Biochemist: The target is a rhamnan synthesis F family protein from Brachyspira.

Its sequence is: MKRLAIFAGYDKDNIIDDYVVYYIKELKKVADIVYVCNCNMLESELDKISSYCIHIINGRHGEYDFGSYKRGFIYVRNNKIIFDYDYLLLCNDSNFGPFIPFENMF

The starting binder is: SEIKRRAKKLSELLTYIAEFYLESGIDPEIYLIISNKNQVLKITFFRKNGKIRFILEQLKGDEKGNVKVLKREEVDKDSLFDALEEVFEELQ

The two are predicted to dock like this:
Amino acid sequence: MKRLAIFAGYDKDNIIDDYVVYYIKELKKVADIVYVCNCNMLESELDKISSYCIHIINGRHGEYDFGSYKRGFIYVRNNKIIFDYDYLLLCNDSNFGPFIPFENMF
Amino acid sequence: SEIKRRAKKLSELLTYIAEFYLESGIDPEIYLIISNKNQVLKITFFRKNGKIRFILEQLKGDEKGNVKVLKREEVDKDSLFDALEEVFEELQ
């Protein structure tokens, strides 16, 4: 069973907070990750997570987290990546770390 | 309202994703959306008589990592928006 996560990121100061790095490290244990942010994230901040992600889409699009999910999905659809996966996860950094162990959700 | 707008955008996105998967001949998938509280909205979909059906489960974790299903409901595409609006009202 292969899982793909589309992670919607946002930070008003264009940084990736430590709790987000932790979340992505834990998420990588159960899924491949496409990180999509709705801001102009600093490249040095993206370096904190780039080794855990299969793709990163950076740049403000102005459409909230659903706009990020859509852009991530269009990317994996157009590059025919989505066919490699059985599960799609839609995650964001706004309100959560993982409150439920990921393995208990599947 | 903001809840109505969020429910509409999510219903459109889920419908788009589900239709793509099912038209591609891929088996029904589980989608997980991390909610605003210690709850998760788990969404699965499948085809029944050529139409897409969604199962919505509101999950809550305890401090030990155990999972409880607070609510489970099966809806069709036409009812998805209303169901999601209710979910978001309960999560606010």
């Amino acid at each position: 069973m292969k899982r793909l996560a589309i992670f919607a990121g946002y930070d008003k100061d264009n940084i990736i907070d430590d709790y987000v790095v932790y979340y992505i490290k834990e998420l990588k244990k159960v899924a491949d990750i496409v990180y999509v942010c709705n801001c102009n994230m600093l490249e040095s901040e993206l370096d904190k997570i780039s080794s855990y992600c299969i793709h990163i889409i950076n740049g403000r699009h102005g459409e909230y987290d659903f706009g990020s999910y859509k852009r991530g999905f269009i990317y994996v659809r157009n590059n025919k990546i989505i066919f490699d996966y059985d599960y799609l996860l839609l995650c964001n950094d706004s309100n959560f770390g993982p409150f439920i162990p990921f393995e208990n959700m599947f | 309202s903001e809840i109505k707008r969020r429910a509409k955008k999510l219903s459109e996105l889920l419908t788009y994703i589900a239709e793509f998967y099912l038209e591609s001949g891929i088996d029904p998938e589980i989608y997980l959306i991390i909610s605003n509280k210690n709850q998760v909205l788990k969404i699965t979909f499948f085809r029944k008589n050529g139409k897409i059906r969604f199962i919505l489960e509101q999950l809550k974790g305890d401090e030990k990592g155990n999972v409880k299903v607070l609510k489970r409901e099966e809806v069709d595409k036409d009812s998805l928006f209303d169901a999601l609006e209710e979910v978001f009202e309960e999560l606010q």

Structural biologist: The structures and binding effects are all predictions from a model, so experiments might show something different.

Biochemist: The first variant is Leu13Glu, in the binder's first helix, where the leucine rests against the target's Tyr69 and Lys70. What happens?

Structural biologist: Predicted affinity decreases. Glutamate still reaches Lys70 but loses Tyr69, suggesting that a nearby positive charge cannot make up for lost hydrophobic packing.

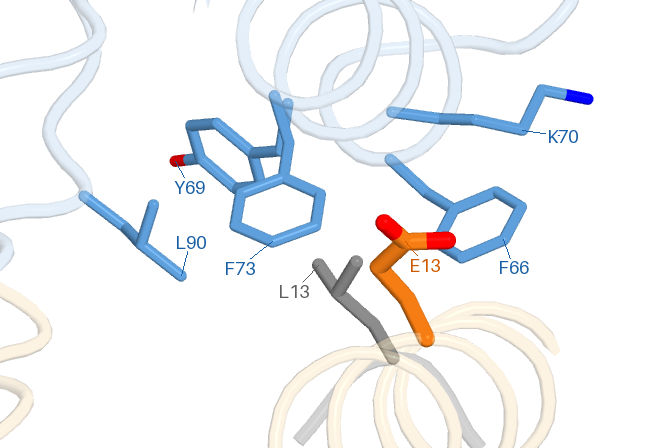
Leu13Glu, with the old side chain in gray, the new one in orange, and target residues including Tyr69 and Lys70 in blue. Each close-up shows one of several predicted models, with close polar atoms joined by dashes; the text goes by what most predictions agree on, which may be fewer bonds.

Biochemist: What about Glu29Ser, in the binder's first strand? The glutamate only grazes the target's Asp86 and Tyr87.

Structural biologist: Predicted affinity is about the same, so the starting design remains the running best. Serine makes no lasting target contact, but there is probably little to lose.

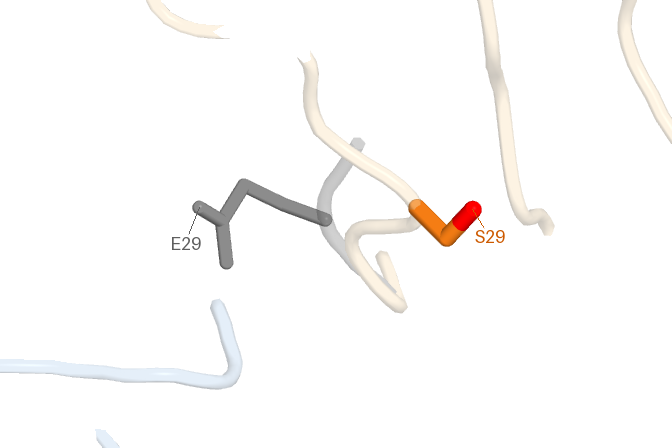
Glu29Ser, with the old binder overlaid on the new pose and no target residue near enough to draw.

Biochemist: In the first helix, binder Tyr16 lies against the target's Phe73 and hydrogen-bonds to its Arg77. How does Tyr16Trp fare?

Structural biologist: It increases predicted affinity and becomes the running best. Tryptophan gives up the hydrogen bond but covers Lys70, Phe73 and Ile74 on the target helix. The broader ring probably buries enough nonpolar surface to outweigh that loss.

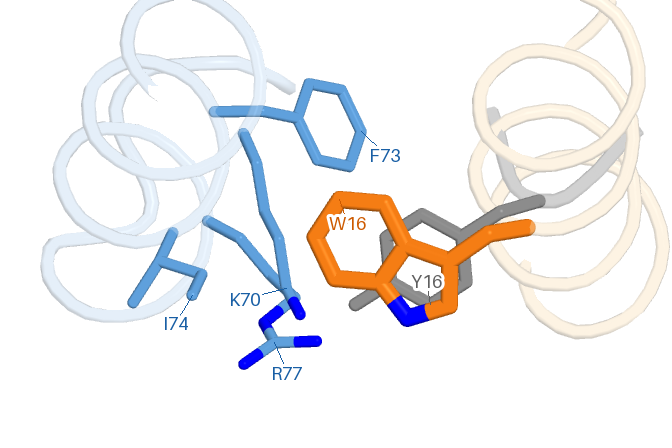
Tyr16Trp beside the target's Lys70, Phe73, Ile74 and Arg77.

Biochemist: Binder Tyr31, in the first strand, touches the target's Tyr87, Leu89 and Phe106, and its backbone pairs with target Leu88 and Leu90. What does Tyr31Phe do?

Structural biologist: Predicted affinity holds steady, and tyrosine stays. Phenylalanine keeps all those interactions, so the hydroxyl looks dispensable. Elsewhere, binder Glu29 gains contact with target Tyr87, while binder Arg5 loses target Tyr64.

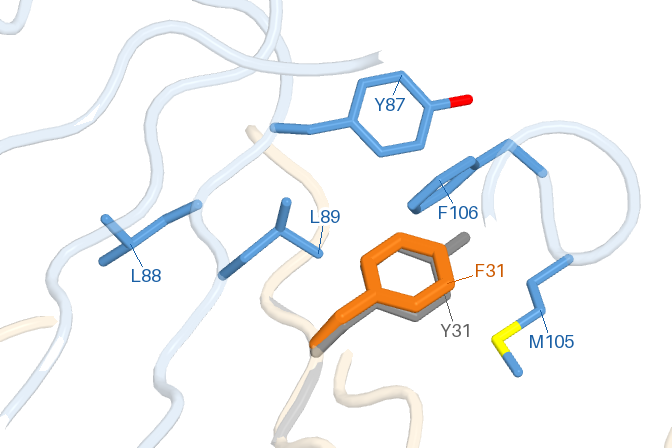
Tyr31Phe with the target's Tyr87, Leu88, Leu89, Met105 and Phe106.

Biochemist: In the running best, that arginine in the first helix leans on target Tyr64. What about Arg5Lys?

Structural biologist: There is no real change in predicted affinity, and the edit is dropped. Lysine has no stable target contact, which suggests that the Tyr64 contact contributes little.

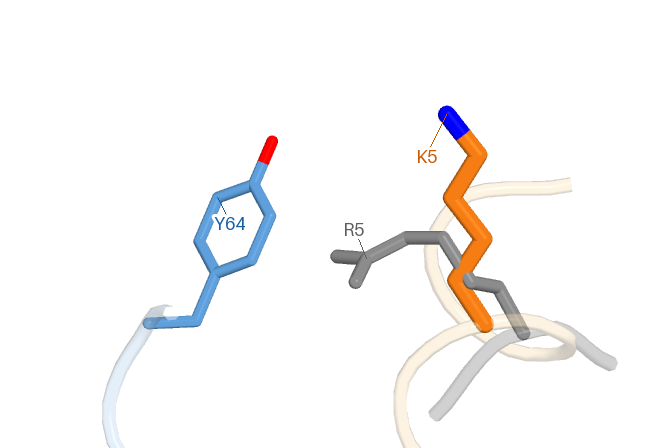
Arg5Lys and the target's Tyr64.

Biochemist: Next is Glu29Lys. In the running best, binder Glu29 forms backbone hydrogen bonds with the target's Asp86 and Leu88.

Structural biologist: Predicted affinity stays level, so glutamate remains. Lysine preserves those bonds and lies against target Tyr87, while binder Ser35 gains a backbone hydrogen bond with target Asn95. Pairing through the main chain may explain why reversing the charge is tolerated.

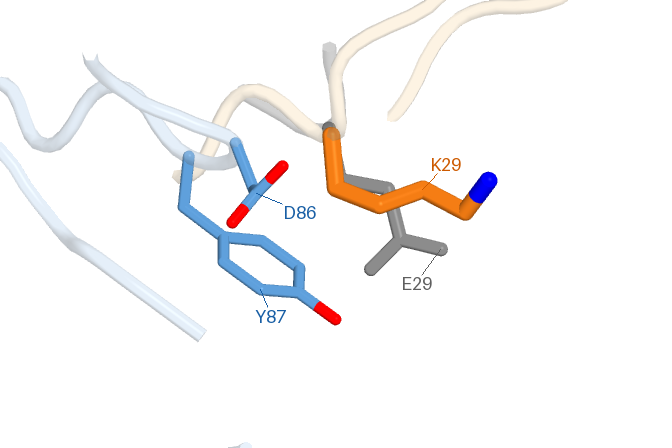
Glu29Lys alongside the target's Asp86 and Tyr87.

Biochemist: Binder Ile17, in the first helix, sits against the target's Phe73 and Leu88. What comes of Ile17Lys?

Structural biologist: Predicted affinity decreases sharply, and the binder can no longer be placed reliably on the target. There are no trustworthy new contacts to describe, but burying a charge in a hydrophobic patch is the likely cost.

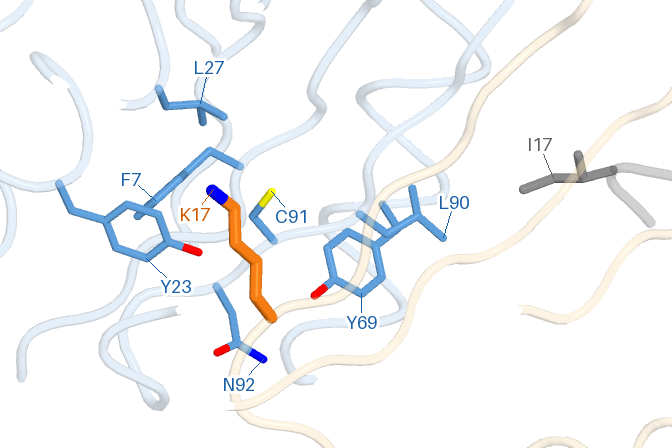
Ile17Lys overlaid on the earlier design's pose, with target residues including Tyr69, Leu90 and Cys91.

Biochemist: And Leu13Asp, replacing the binder leucine that meets target Tyr69 and Lys70?

Structural biologist: The decrease in predicted affinity is large. Aspartate loses both contacts and merely brushes target Phe66. It is charged like glutamate but shorter, so it probably replaces even less of the leucine's packing.

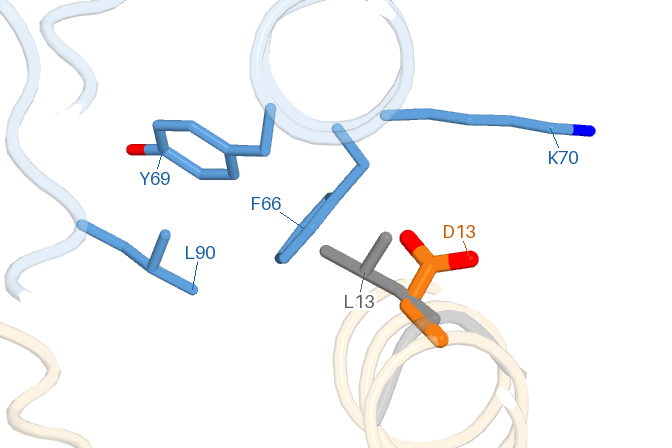
Leu13Asp with the target's Phe66, Tyr69, Lys70 and Leu90.

Biochemist: Gly61, in the binder's third strand, makes only glancing contact with target Ile100. What does Gly61Val give?

Structural biologist: Predicted affinity increases, and the edit joins Tyr16Trp in the running best. Valine settles against target Met105, plausibly filling space that glycine leaves empty. Binder Glu29 and Leu32 also gain packing with target Tyr87 and Tyr69, respectively, and binder Lys64 gains a backbone hydrogen bond with target Asn104, so some of the benefit may be indirect.

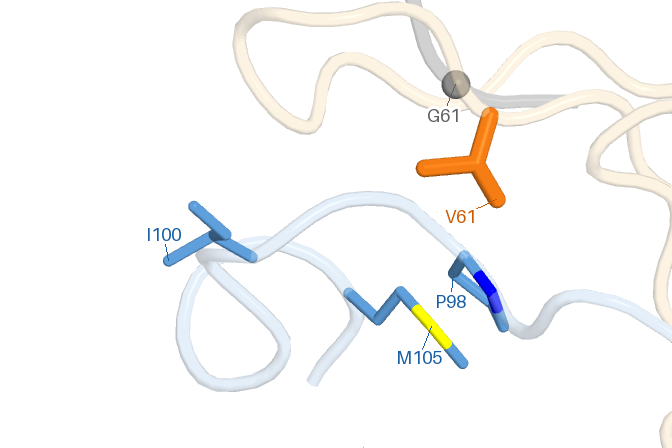
Gly61Val near the target's Pro98, Ile100 and Met105.

Biochemist: How about Ile17Asn, at the binder position touching target Phe73 and Leu88?

Structural biologist: Predicted affinity decreases steeply. Asparagine retains Phe73 but loses Leu88, and a small polar amide seems poorly suited to this greasy site. Its neighbors shift too: binder Leu13 trades target Tyr69 for Phe73, and binder Trp16 and Phe20 lose target Lys70 and Phe73, respectively, although binder Pro28 picks up Leu88.

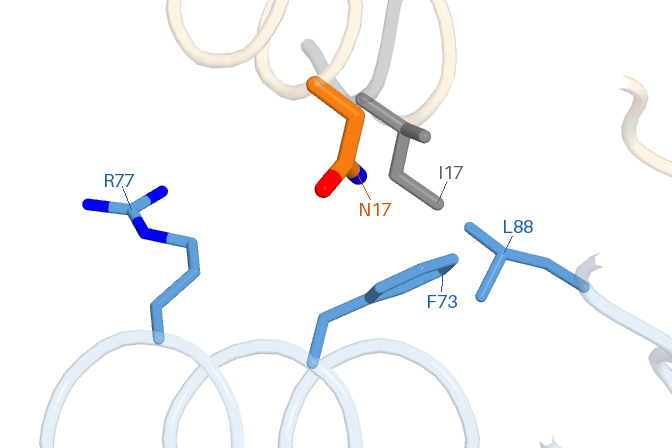
Ile17Asn with the target's Phe73, Arg77 and Leu88.

Biochemist: Arg6, early in the binder's first helix, lies against target Phe66. What is the effect of Arg6Ile?

Structural biologist: It decreases predicted affinity, so arginine stays. Isoleucine also touches Phe66, and the contacts alone don't explain the loss.

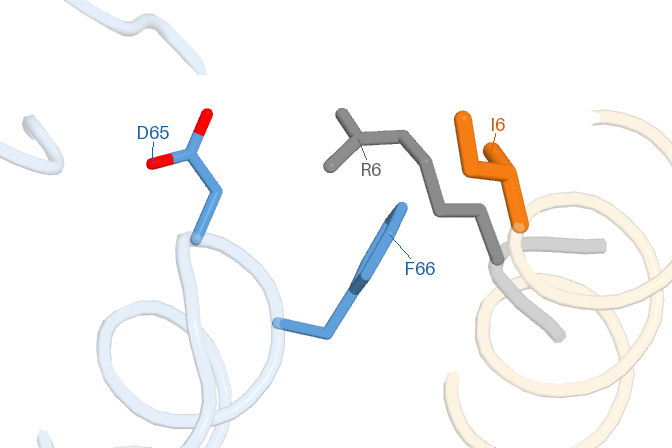
Arg6Ile beside the target's Asp65 and Phe66.

Biochemist: Arg5Lys comes up again, now with Val61 in the binder and the arginine still on target Tyr64. What happens here?

Structural biologist: Predicted affinity is essentially unchanged, and the running best stands. Lysine only skims Tyr64, and binder Glu29 loses its packing with target Tyr87, so neither contact appears important.

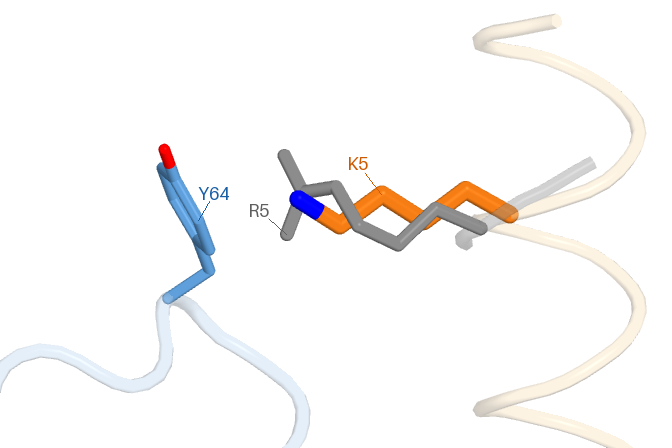
Arg5Lys shown with target Tyr64.

Biochemist: Ser35, in the binder's first strand, lightly touches the target's Asn95 and Phe96. What about Ser35Ala?

Structural biologist: It leaves predicted affinity about where it is and isn't kept. Alanine fits against target Asn95 and Ile100, but binder Asn36 and Glu29 lose their packing with target Asn95 and Tyr87, respectively. The gains and losses may cancel.

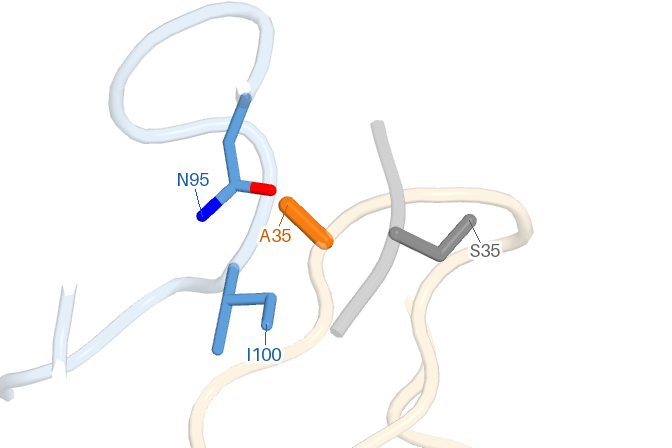
Ser35Ala next to the target's Asn95 and Ile100.

Biochemist: Binder Ile26, in the loop after the first helix, rests on target Phe83. How does Ile26Val do?

Structural biologist: Predicted affinity decreases. Valine still meets Phe83, and binder Ser24 now does too, so the contacts offer no clear cause. Perhaps the smaller side chain covers the ring less fully.

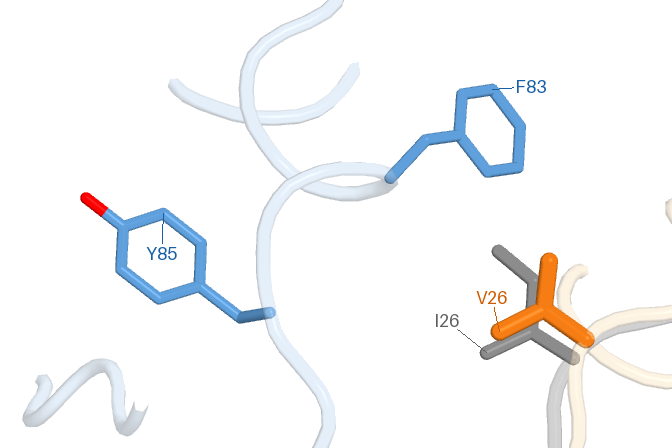
Ile26Val with the target's Phe83 and Tyr85.

Biochemist: What of Arg5Pro, replacing the binder arginine that touches target Tyr64?

Structural biologist: Predicted affinity hardly moves, and arginine is retained. Proline makes no persistent target contact, again suggesting that Tyr64 matters little. Proline often disrupts helices, but may be tolerated this near the start of one.

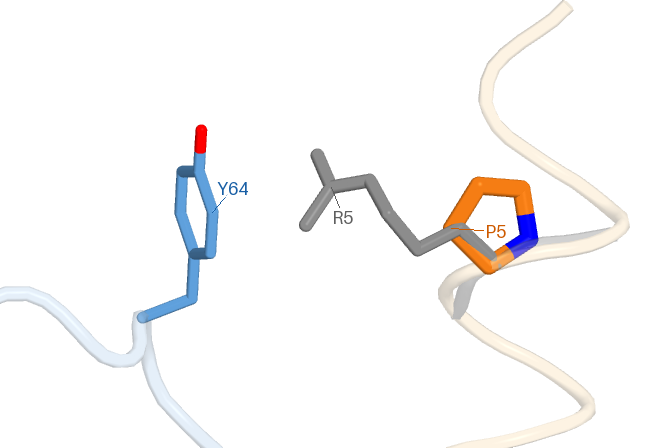
Arg5Pro and the target's Tyr64.

Biochemist: Back at the binder loop residue on target Phe83, what does Ile26Phe do?

Structural biologist: Predicted affinity is comparable, so isoleucine stays. Phenylalanine keeps the Phe83 contact, binder Ser24 joins it there, and binder Ile33 gains target Phe102. Taken with valine, this suggests that the site needs a certain hydrophobic bulk, beyond which more adds little.

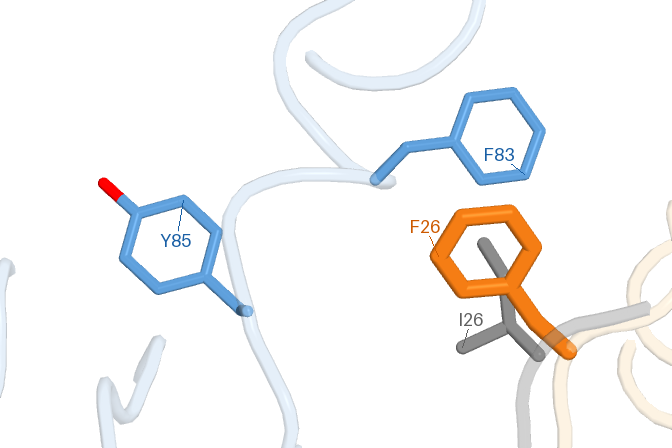
Ile26Phe beside the target's Phe83 and Tyr85.

Biochemist: And Ile17Met, where the binder's isoleucine contacts target Phe73 and Leu88?

Structural biologist: Here predicted affinity increases, making this variant the running best. Methionine touches the same residues, so new partners don't account for the gain. Unlike lysine or asparagine it keeps the site nonpolar, and its flexible, unbranched chain may fit more snugly than isoleucine.

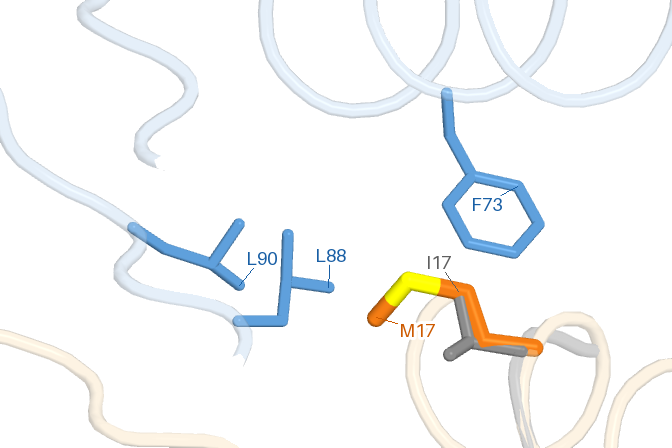
Ile17Met with the target's Phe73, Leu88 and Leu90.

Biochemist: Which design is best overall?

Structural biologist: The one carrying Tyr16Trp/Ile17Met/Gly61Val. Its predicted affinity shows a large increase over the start, and its interface is modelled with confidence.

Its sequence is: SEIKRRAKKLSELLTWMAEFYLESGIDPEIYLIISNKNQVLKITFFRKNGKIRFILEQLKVDEKGNVKVLKREEVDKDSLFDALEEVFEELQ

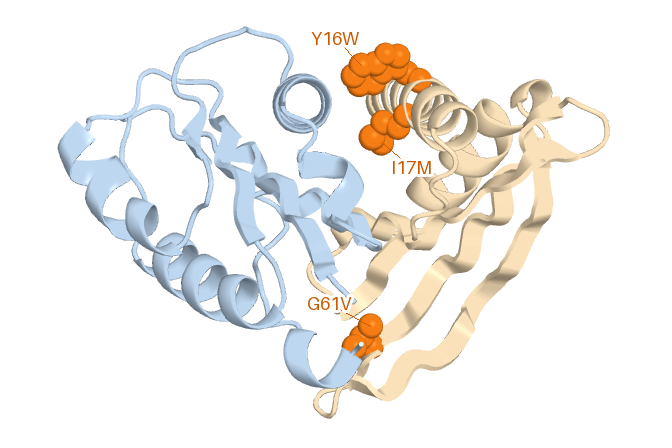
The whole final complex, with the target in pale blue, the binder in pale orange, and the side chains of Tyr16Trp/Ile17Met/Gly61Val as orange spheres.

Biochemist: So what does this target want from a binder?

Structural biologist: The predictions favor a hydrophobic helix face against the target's Tyr69, Lys70, Phe73, Ile74 and Leu88. On the binder, that means leucine at 13, a broad tryptophan ring at 16, and a nonpolar chain at 17, preferably methionine. Binder Phe20 and Tyr21 extend this face toward target Ile82, though no variant tests them. Beyond the helix, the predictions favor a hydrophobic residue at least as large as isoleucine at binder position 26, on target Phe83, and valine over glycine at 61, against target Pro101 and Met105.

The binder's first strand pairs through the backbone of residues 29, 31 and 33 with target Asp86, Leu88 and Leu90. Binder position 31 accepts either tyrosine or phenylalanine, and the edits at 5, 29 and 35 make little predicted difference. The main things to avoid are acidic residues at binder position 13 and charged or polar ones at 17, with smaller predicted penalties for shortening Ile26 to valine or replacing Arg6 with isoleucine.